The target was a polymerase nucleotidyl transferase domain-containing protein from Actinomycetes.

Target sequence: MHEVVESKRHEVELLCRELSVRRLDVFGSAVGDAFDAESSDLDVLVEFGEAAGVDYFDHYFSLKEGLERIFGRSVDVVTVSSIKNPYFKKDVMRTREALYAA

Starting minibinder: SRLERLEENGEFQIDRLARVLDLVRAGRSREEVRAEGDRILEETARAFPELAEGEFHESFVAAFRRRVERALQ

This is the structural model for those sequences.
């Protein structure tokens, strides 16, 4: 996991607790050597807890906005339920690294 | 399950909000943007009728409209 991401772990943990996140992982370039600290978007995979249920929509956008504020860059927030392509899903699950787990 | 339907509803709305934000970037009027937002809320209620009532529905509508208004600022 790139140091730009790792250095913000505590701030991410506070945000995730506030928004009833069950698990947040990074994947894509931030996990490997391809991440460009100046230009790369950050890819994250989220699972919300059941407590988020009725507030799912608001929590999704609050998480995206909060992460963009923390990291100072665009953040693509992907939910597990939104992944339809099985090859993409397998690759994401294989390469993900946990940033937060409740 | 209920959780799966809530997530599907949320994903439906996330996709639709992205389209509303595209209208803002295209310079559409505040009134046009709000009207499209209201149309999408009606579509969502028809697509997820089991979720279109009570406090859940009111909370979801309020959250969606809040995001539309934020984008118009």
């Amino acid at each position: 996991m790139h140091e730009v991401v790792e250095s913000k772990r505590h701030e991410v943990e506070l945000l995730c607790r506030e928004l009833s996140v069950r698990r947040l992982d990074v994947f894509g370039s931030a996990v490997g050597d391809a991440f460009d600290a100046e230009s790369s978007d950050l890819d994250v995979l989220v699972e919300f807890g059941e407590a988020a249920g009725v507030d799912y929509f608001d929590h999704y956008f609050s998480l995206k906005e909060g992460l963009e504020r923390i990291f100072g860059r665009s953040v693509d927030v992907v939910t597990v339920s939104s992944i339809k392509n099985p090859y993409f899903k397998k690759d994401v699950m294989r390469t993900r690294e946990a940033l937060y787990a409740a | 399950s209920r959780l799966e339907r809530l997530e599907e509803n949320g994903e439906f709305q996330i996709d639709r909000l992205a389209r509303v934000l595209d209208l803002v970037r295209a310079g559409r009027s505040r009134e046009e943007v709000r009207a499209e937002g209201d149309r999408i809320l009606e579509e969502t209620a028809r697509a997820f009728p089991e979720l279109a009532e009570g406090e859940f529905h009111e909370s979801f509508v309020a959250a969606f409209r809040r995001r539309v208004e934020r984008a118009l600022q």

All structures and binding effects described here were computed, not measured.

## Variant 1: three bulky residues in helix 3

The binder changes p.Phe56Leu + p.Phe64Tyr + p.Arg67Phe were disfavored by the calculation, so the starting design remained the baseline. Binder Phe56 had rested against target Val54, and Phe64 against target Phe57. Arg67 had touched target Phe57 and Phe61, formed salt bridges with Asp58 and Glu65, and hydrogen-bonded to Ser62. Phenylalanine cannot make those polar links, a plausible cost, although the variant could not be placed reliably on the target.

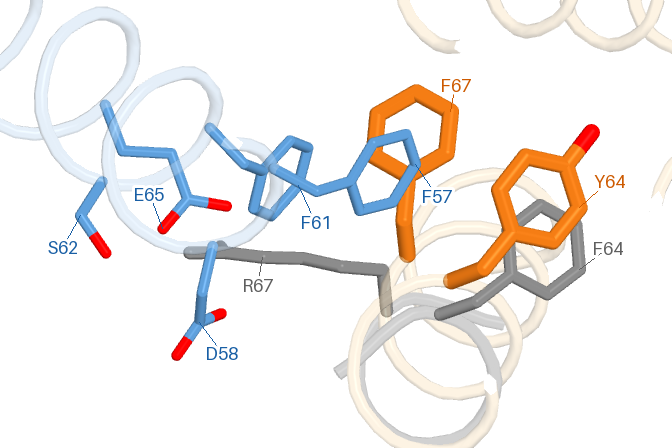
Binder p.Arg67Phe + p.Phe64Tyr, with old side chains in gray, new ones in orange, and target Phe57, Asp58, Phe61, Ser62 and Glu65 in blue. Throughout, dashed lines are the polar contacts of just the one model drawn; the text goes by what most predictions agree on, which may be fewer bonds.

## Variant 2: an acid at position 14

With p.Ile14Glu + p.Phe56Leu, the modelled interface deteriorated. Ile14, in the binder's first helix, had nestled among target Tyr56, Phe57, Tyr60 and Phe61. No dependable binding geometry emerged, but burying a carboxylate among aromatic rings would probably be costly. The smaller residue facing target Val54 may also have contributed.

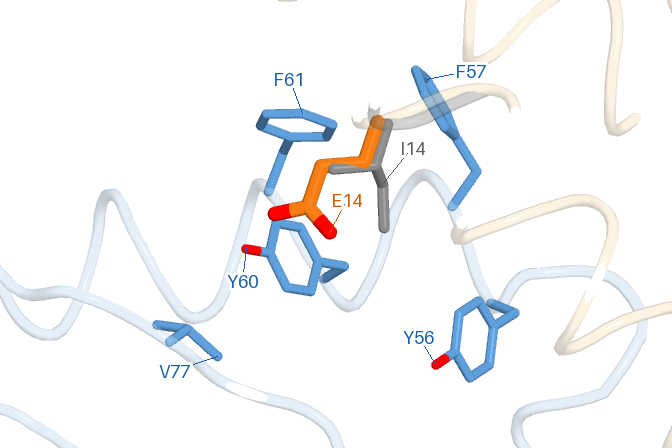
The p.Ile14Glu change, overlaid on the baseline pose near target Tyr56, Phe57, Tyr60 and Phe61.

## Variant 3: arginine and proline

The pair p.Ala63Arg + p.Arg70Pro was predicted to be deleterious, and its docking was uncertain. Binder Ala63 had sat against target Phe57, while Arg70 had paired with target Glu65. Proline removed that positive charge and may have frayed the end of helix 3, since it lacks the backbone hydrogen that helices use for bonding.

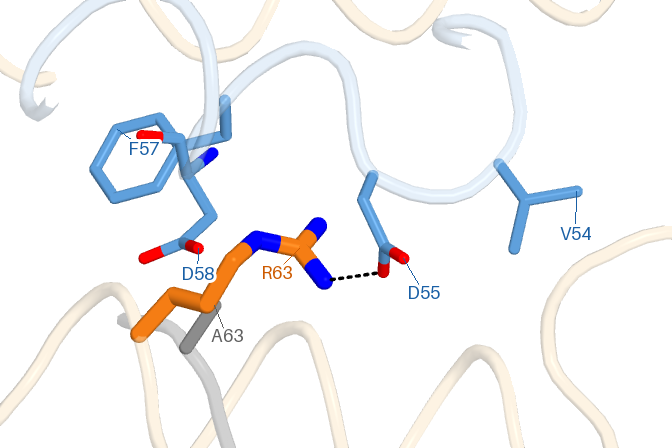
Binder p.Ala63Arg beside target Val54, Asp55, Phe57 and Asp58.

## Variant 4: reversing a charge

The calculation disfavored p.Glu11Arg + p.Ile14Val. Binder Glu11 had hydrogen-bonded to target Tyr56 and Thr79, and arginine offers donors where glutamate offers acceptors. Valine would also reach less far toward the target's aromatic cluster. Without a trustworthy model of the new complex, both explanations remained inferences.

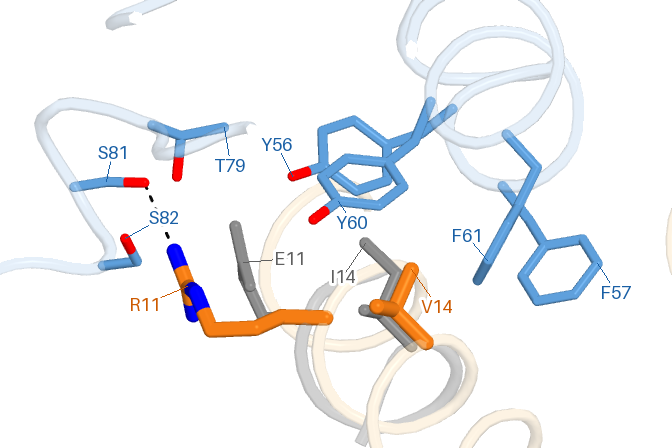
Binder p.Glu11Arg + p.Ile14Val with target Tyr56, Phe57, Tyr60 and Thr79.

## Variant 5: positions 11, 14 and 60

The modelled interface deteriorated under p.Glu11Gln + p.Ile14Leu + p.Phe60Pro, leaving the new contacts unresolved. The first two changes were chemically modest, but the third replaced a binder ring that had touched target Phe57 with a proline inside helix 3. A distorted helix was a reasonable suspect, though the milder changes could not be cleared.

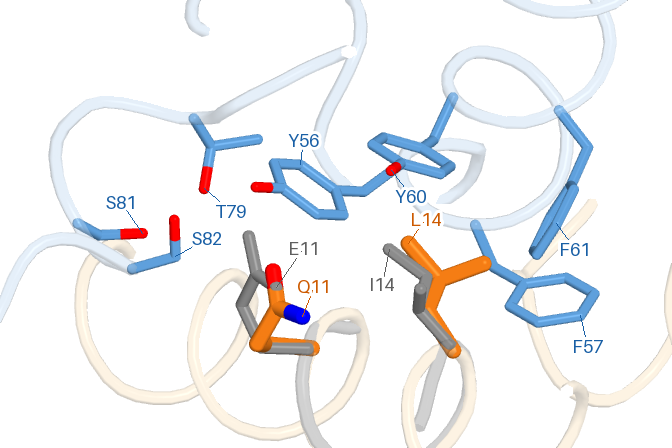
Binder p.Ile14Leu + p.Glu11Gln, superimposed on the baseline pose near target Tyr56, Phe57, Tyr60 and Thr79.

## Variant 6: three larger side chains

Together, p.Leu3Arg + p.Gln13Tyr + p.Ser59Asn were predicted to be deleterious. In the baseline, Leu3 had leaned on target Glu50, Gln13 had met target Phe57, and Ser59 had only grazed target Asp55. An arginine near an acid and a tyrosine near a ring looked compatible on paper, yet no convincing complex formed in the model. The old contacts did not explain why.

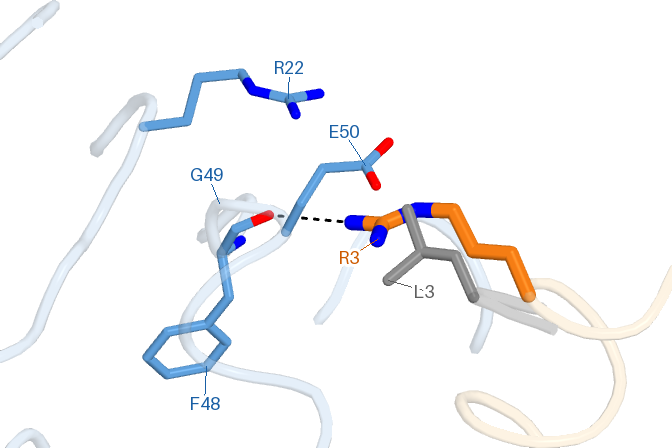
Binder p.Leu3Arg near target Arg22, Phe48, Gly49 and Glu50.

## Variant 7: methionine and lysine

The combination p.Glu11Met + p.Arg66Lys was disfavored by the calculation, with no reliable placement. Methionine probably gave up the hydrogen bonds from binder Glu11 to target Tyr56 and Thr79. Lysine kept the charge with which Arg66 had engaged target Asp58, though not necessarily the reach or geometry.

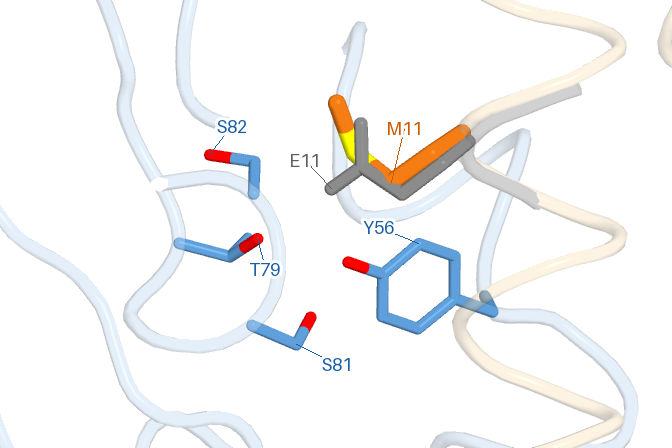
Binder p.Glu11Met facing target Tyr56, Thr79, Ser81 and Ser82.

## Variant 8: like for like

The changes p.Glu11Asp + p.Ile14Leu + p.Arg70Lys were predicted to be deleterious. Each preserved its chemical class, but aspartate shortened the acid facing target Tyr56 and Thr79, leucine moved a branch beside the aromatic cluster, and lysine altered the partner of target Glu65. The resulting pose was uncertain, and the outcome suggested that shape mattered somewhere in this set.

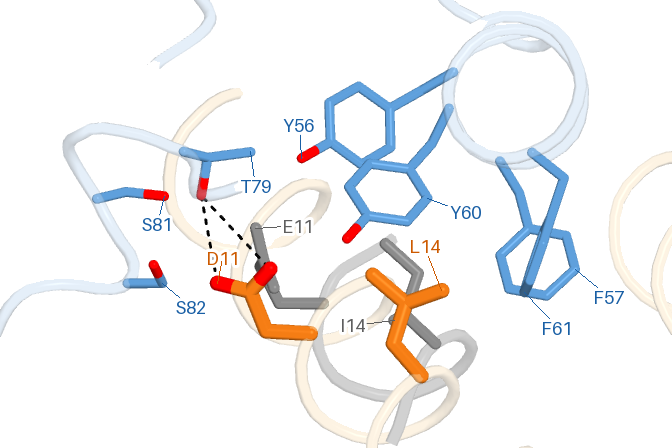
Binder p.Glu11Asp + p.Ile14Leu among target Tyr56, Phe57, Tyr60 and Thr79.

## Variant 9: along helix 1

Introducing p.Leu6His + p.Glu7Arg + p.Glu11Asn made the modelled interface deteriorate. Binder Leu6 had covered target Gly53, while Glu7 and Glu11 had both met target Tyr56. The new contacts could not be established, but the shorter, neutral asparagine may have failed to reproduce the hydrogen bonds of Glu11.

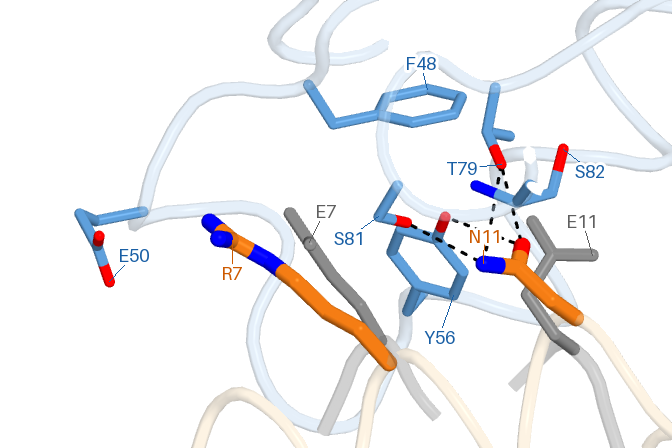
Binder p.Glu11Asn + p.Glu7Arg near target Glu50, Tyr56 and Thr79.

## Variant 10: positions 7 and 59

The calculation strongly favored p.Glu7Ala + p.Ser59Arg, which became the baseline. Where binder Ser59 had scarcely reached target Asp55, arginine formed a salt bridge with it and lay against target Val54. Ala7 still touched target Tyr56, so that contact needed no long acidic chain.

Elsewhere, binder Leu17 and Phe60 lost contact with target Phe57, and Arg67 lost its bridge to target Asp58. Arginine's combination of charge and nonpolar length plausibly outweighed these losses, although its effect was not separated from that of Ala7.

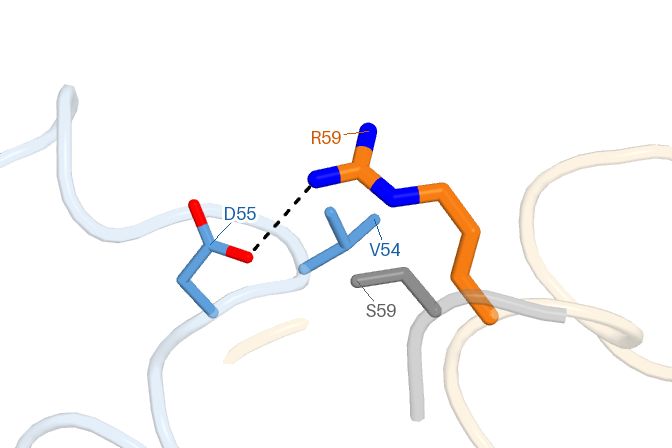
Binder p.Ser59Arg alongside target Val54 and Asp55.

## Variant 11: two smaller side chains

The pair p.Leu3Ala + p.Phe56Asp was predicted to be beneficial and was carried forward. Binder Ala3 kept the contact with target Glu50, and Asp56 kept the one with target Val54. Unchanged partners offered little explanation for the gain, but neither position appeared to need a large hydrophobic residue in this setting.

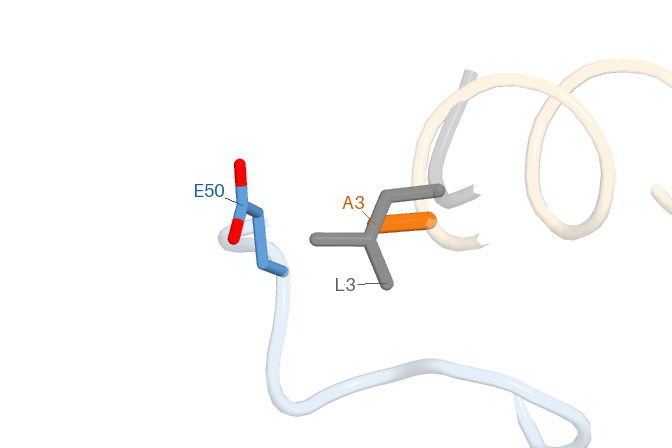
Binder p.Leu3Ala next to target Glu50.

## Variant 12: two rings in helix 1

With p.Ala3His + p.Glu11Tyr, the modelled interface deteriorated sharply. Binder His3 still met target Glu50. In this baseline, Glu11 had hydrogen-bonded to target Ser81 as well as Tyr56 and Thr79, whereas tyrosine merely brushed them. Losing that network was the likelier cause, since a bulky phenol is a poor substitute for a carboxylate that can accept several bonds at once.

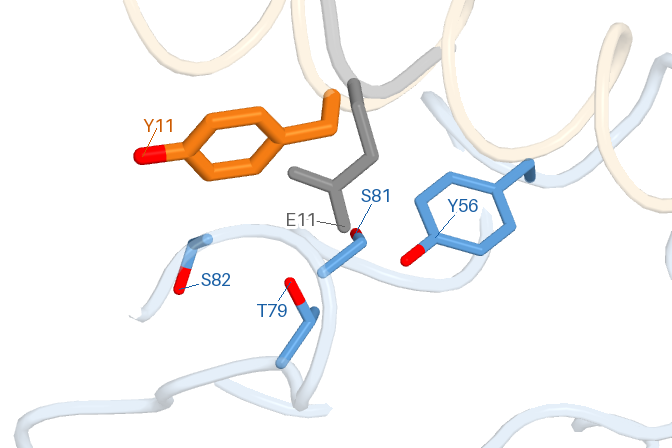
Binder p.Glu11Tyr with target Tyr56, Thr79, Ser81 and Ser82.

## Variant 13: positions 59, 64 and 67

The set p.Arg59Val + p.Phe64Tyr + p.Arg67Met was strongly disfavored by the calculation and could not be docked with confidence. It removed the binder charges that had paired with target Asp55 and Glu65, and added a hydroxyl to the ring beside target Phe57. Valine and methionine might supply nonpolar contact, but would presumably leave this acidic stretch short of partners.

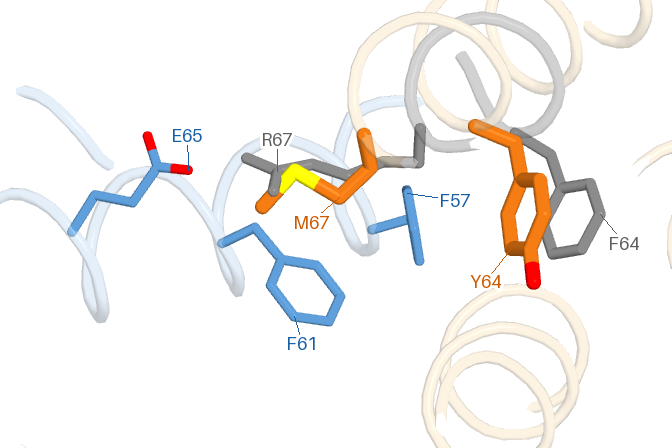
Binder p.Arg67Met + p.Phe64Tyr near target Phe57, Phe61 and Glu65.

## Variant 14: aliphatic replacements

The changes p.Leu6Ile + p.Glu11Leu + p.Phe64Leu were predicted to be highly deleterious. Binder Leu6 had lain across target Gly53 and Val54, and Phe64 against target Phe57, so both fits may have suffered. Leucine's side chain also could not replace the hydrogen bonds of Glu11. The geometry was too uncertain to distinguish these effects.

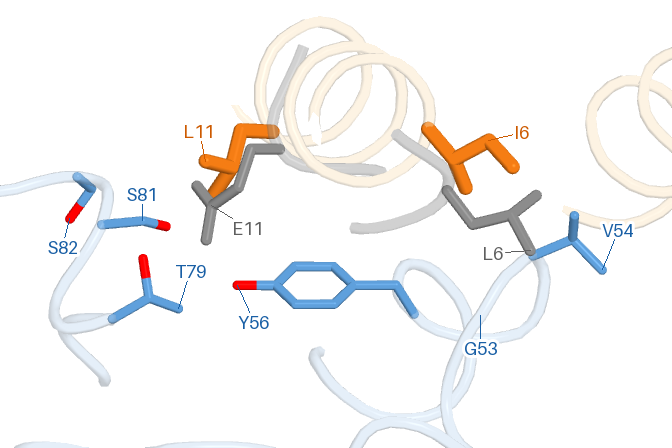
Binder p.Glu11Leu + p.Leu6Ile with target Gly53, Val54, Tyr56 and Thr79.

## Variant 15: redistributing bulk

The modelled interface improved with p.Leu17Phe + p.Phe60Thr + p.Ala63Leu, giving a new baseline. Binder Phe17 reached both target Phe57 and Phe61, where leucine had met only Phe61. Ala63 had skimmed target Phe57 and Asp58, while Leu63 settled against Asp55 and Asp58. Binder position 60 stayed marginal, just grazing target Val54.

Binder Arg67 also regained its salt bridge to target Asp58 and hydrogen-bonded to that residue's backbone and to Ser62. Fuller packing may have supported these polar links, though no single change could be credited.

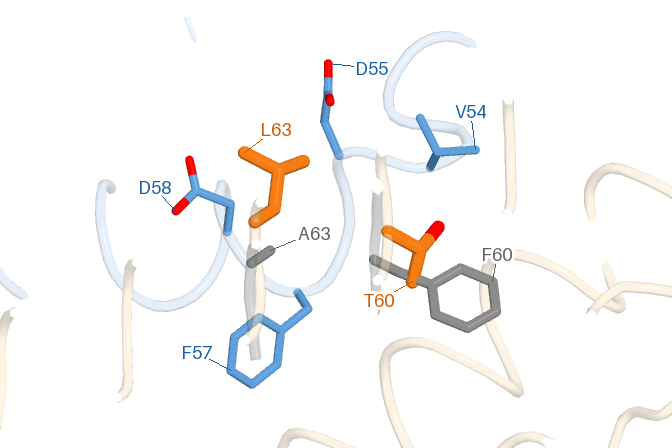
Binder p.Ala63Leu + p.Phe60Thr beside target Val54, Asp55, Phe57 and Asp58.

## Variant 16: an acid and an isomer

The calculation strongly disfavored p.Leu6Glu + p.Ile14Leu. Binder Glu6 still touched target Gly53 and Val54, which offered no countercharge. Leu14 kept target Phe57 and Tyr60 but exchanged Tyr56 for Phe61. Meanwhile, binder Glu11 lost its hydrogen bond and packing with target Thr79, and Arg59 came away from target Val54. Altered branching, the new charge or both seemed to have shifted the wider fit.

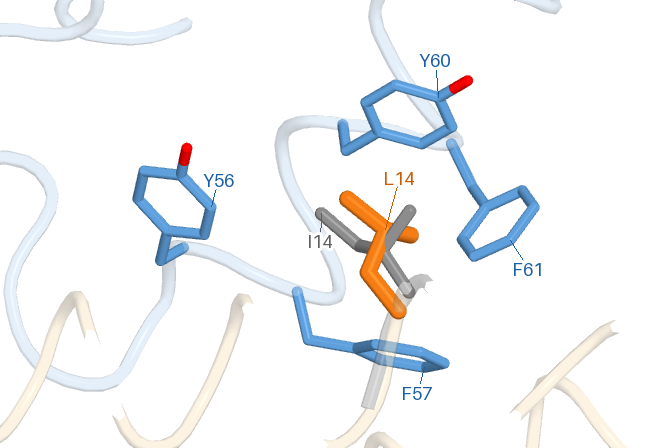
Binder p.Ile14Leu among target Tyr56, Phe57, Tyr60 and Phe61.

## Variant 17: positions 3, 11 and 56

The combination p.Ala3Asn + p.Glu11Met + p.Asp56Ile was predicted to be deleterious and was not kept. Binder Asn3 and Ile56 retained their contacts with target Glu50 and Val54, respectively. Met11 rested against target Tyr56 and Ser81 without glutamate's hydrogen bonds, and binder Leu63 lost touch with target Asp55. Simply occupying the space at position 11 appeared insufficient.

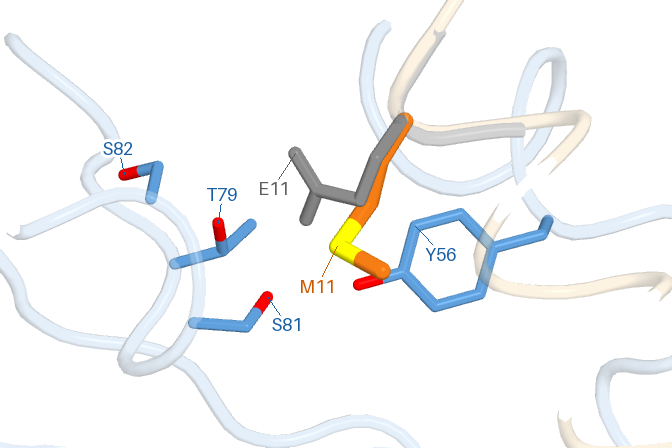
Binder p.Glu11Met beside target Tyr56, Thr79, Ser81 and Ser82.

## What this target wants from a binder

Variant 15 was the best design overall, strongly favored by the calculation over the start. It carried p.Leu3Ala + p.Glu7Ala + p.Leu17Phe + p.Phe56Asp + p.Ser59Arg + p.Phe60Thr + p.Ala63Leu, and its interface was modelled with confidence.

Final sequence: SRAERLAENGEFQIDRFARVLDLVRAGRSREEVRAEGDRILEETARAFPELAEGEDHERTVALFRRRVERALQ

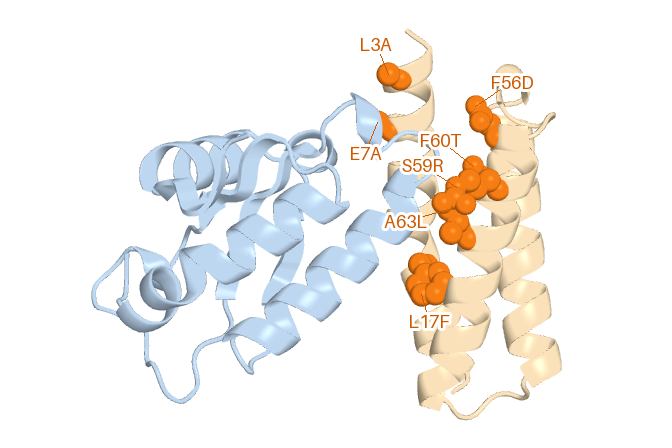
The final complex, with the target in pale blue, the binder in pale orange and side chains that differ from the start as orange spheres.

The predictions favored a hydrophobic cover for target Tyr56, Phe57, Tyr60 and Phe61, supplied by binder Ile14, Phe17 and Phe64, with Leu6 and Leu63 packing nearby. They favored glutamate at binder position 11 for hydrogen bonds to target Tyr56, Thr79 and Ser81, and arginines at 59, 66, 67 and 70 opposite target Asp55, Asp58 and Glu65. Small or polar residues sufficed at binder positions 3, 7, 56 and 60.

Because changes always came in groups, these preferences were inferences. Still, every variant that replaced binder Leu6, Glu11, Ile14 or Phe64, removed an interface arginine or put proline in helix 3 was disfavored. The predictions argued for avoiding those moves, even when the replacement looked conservative.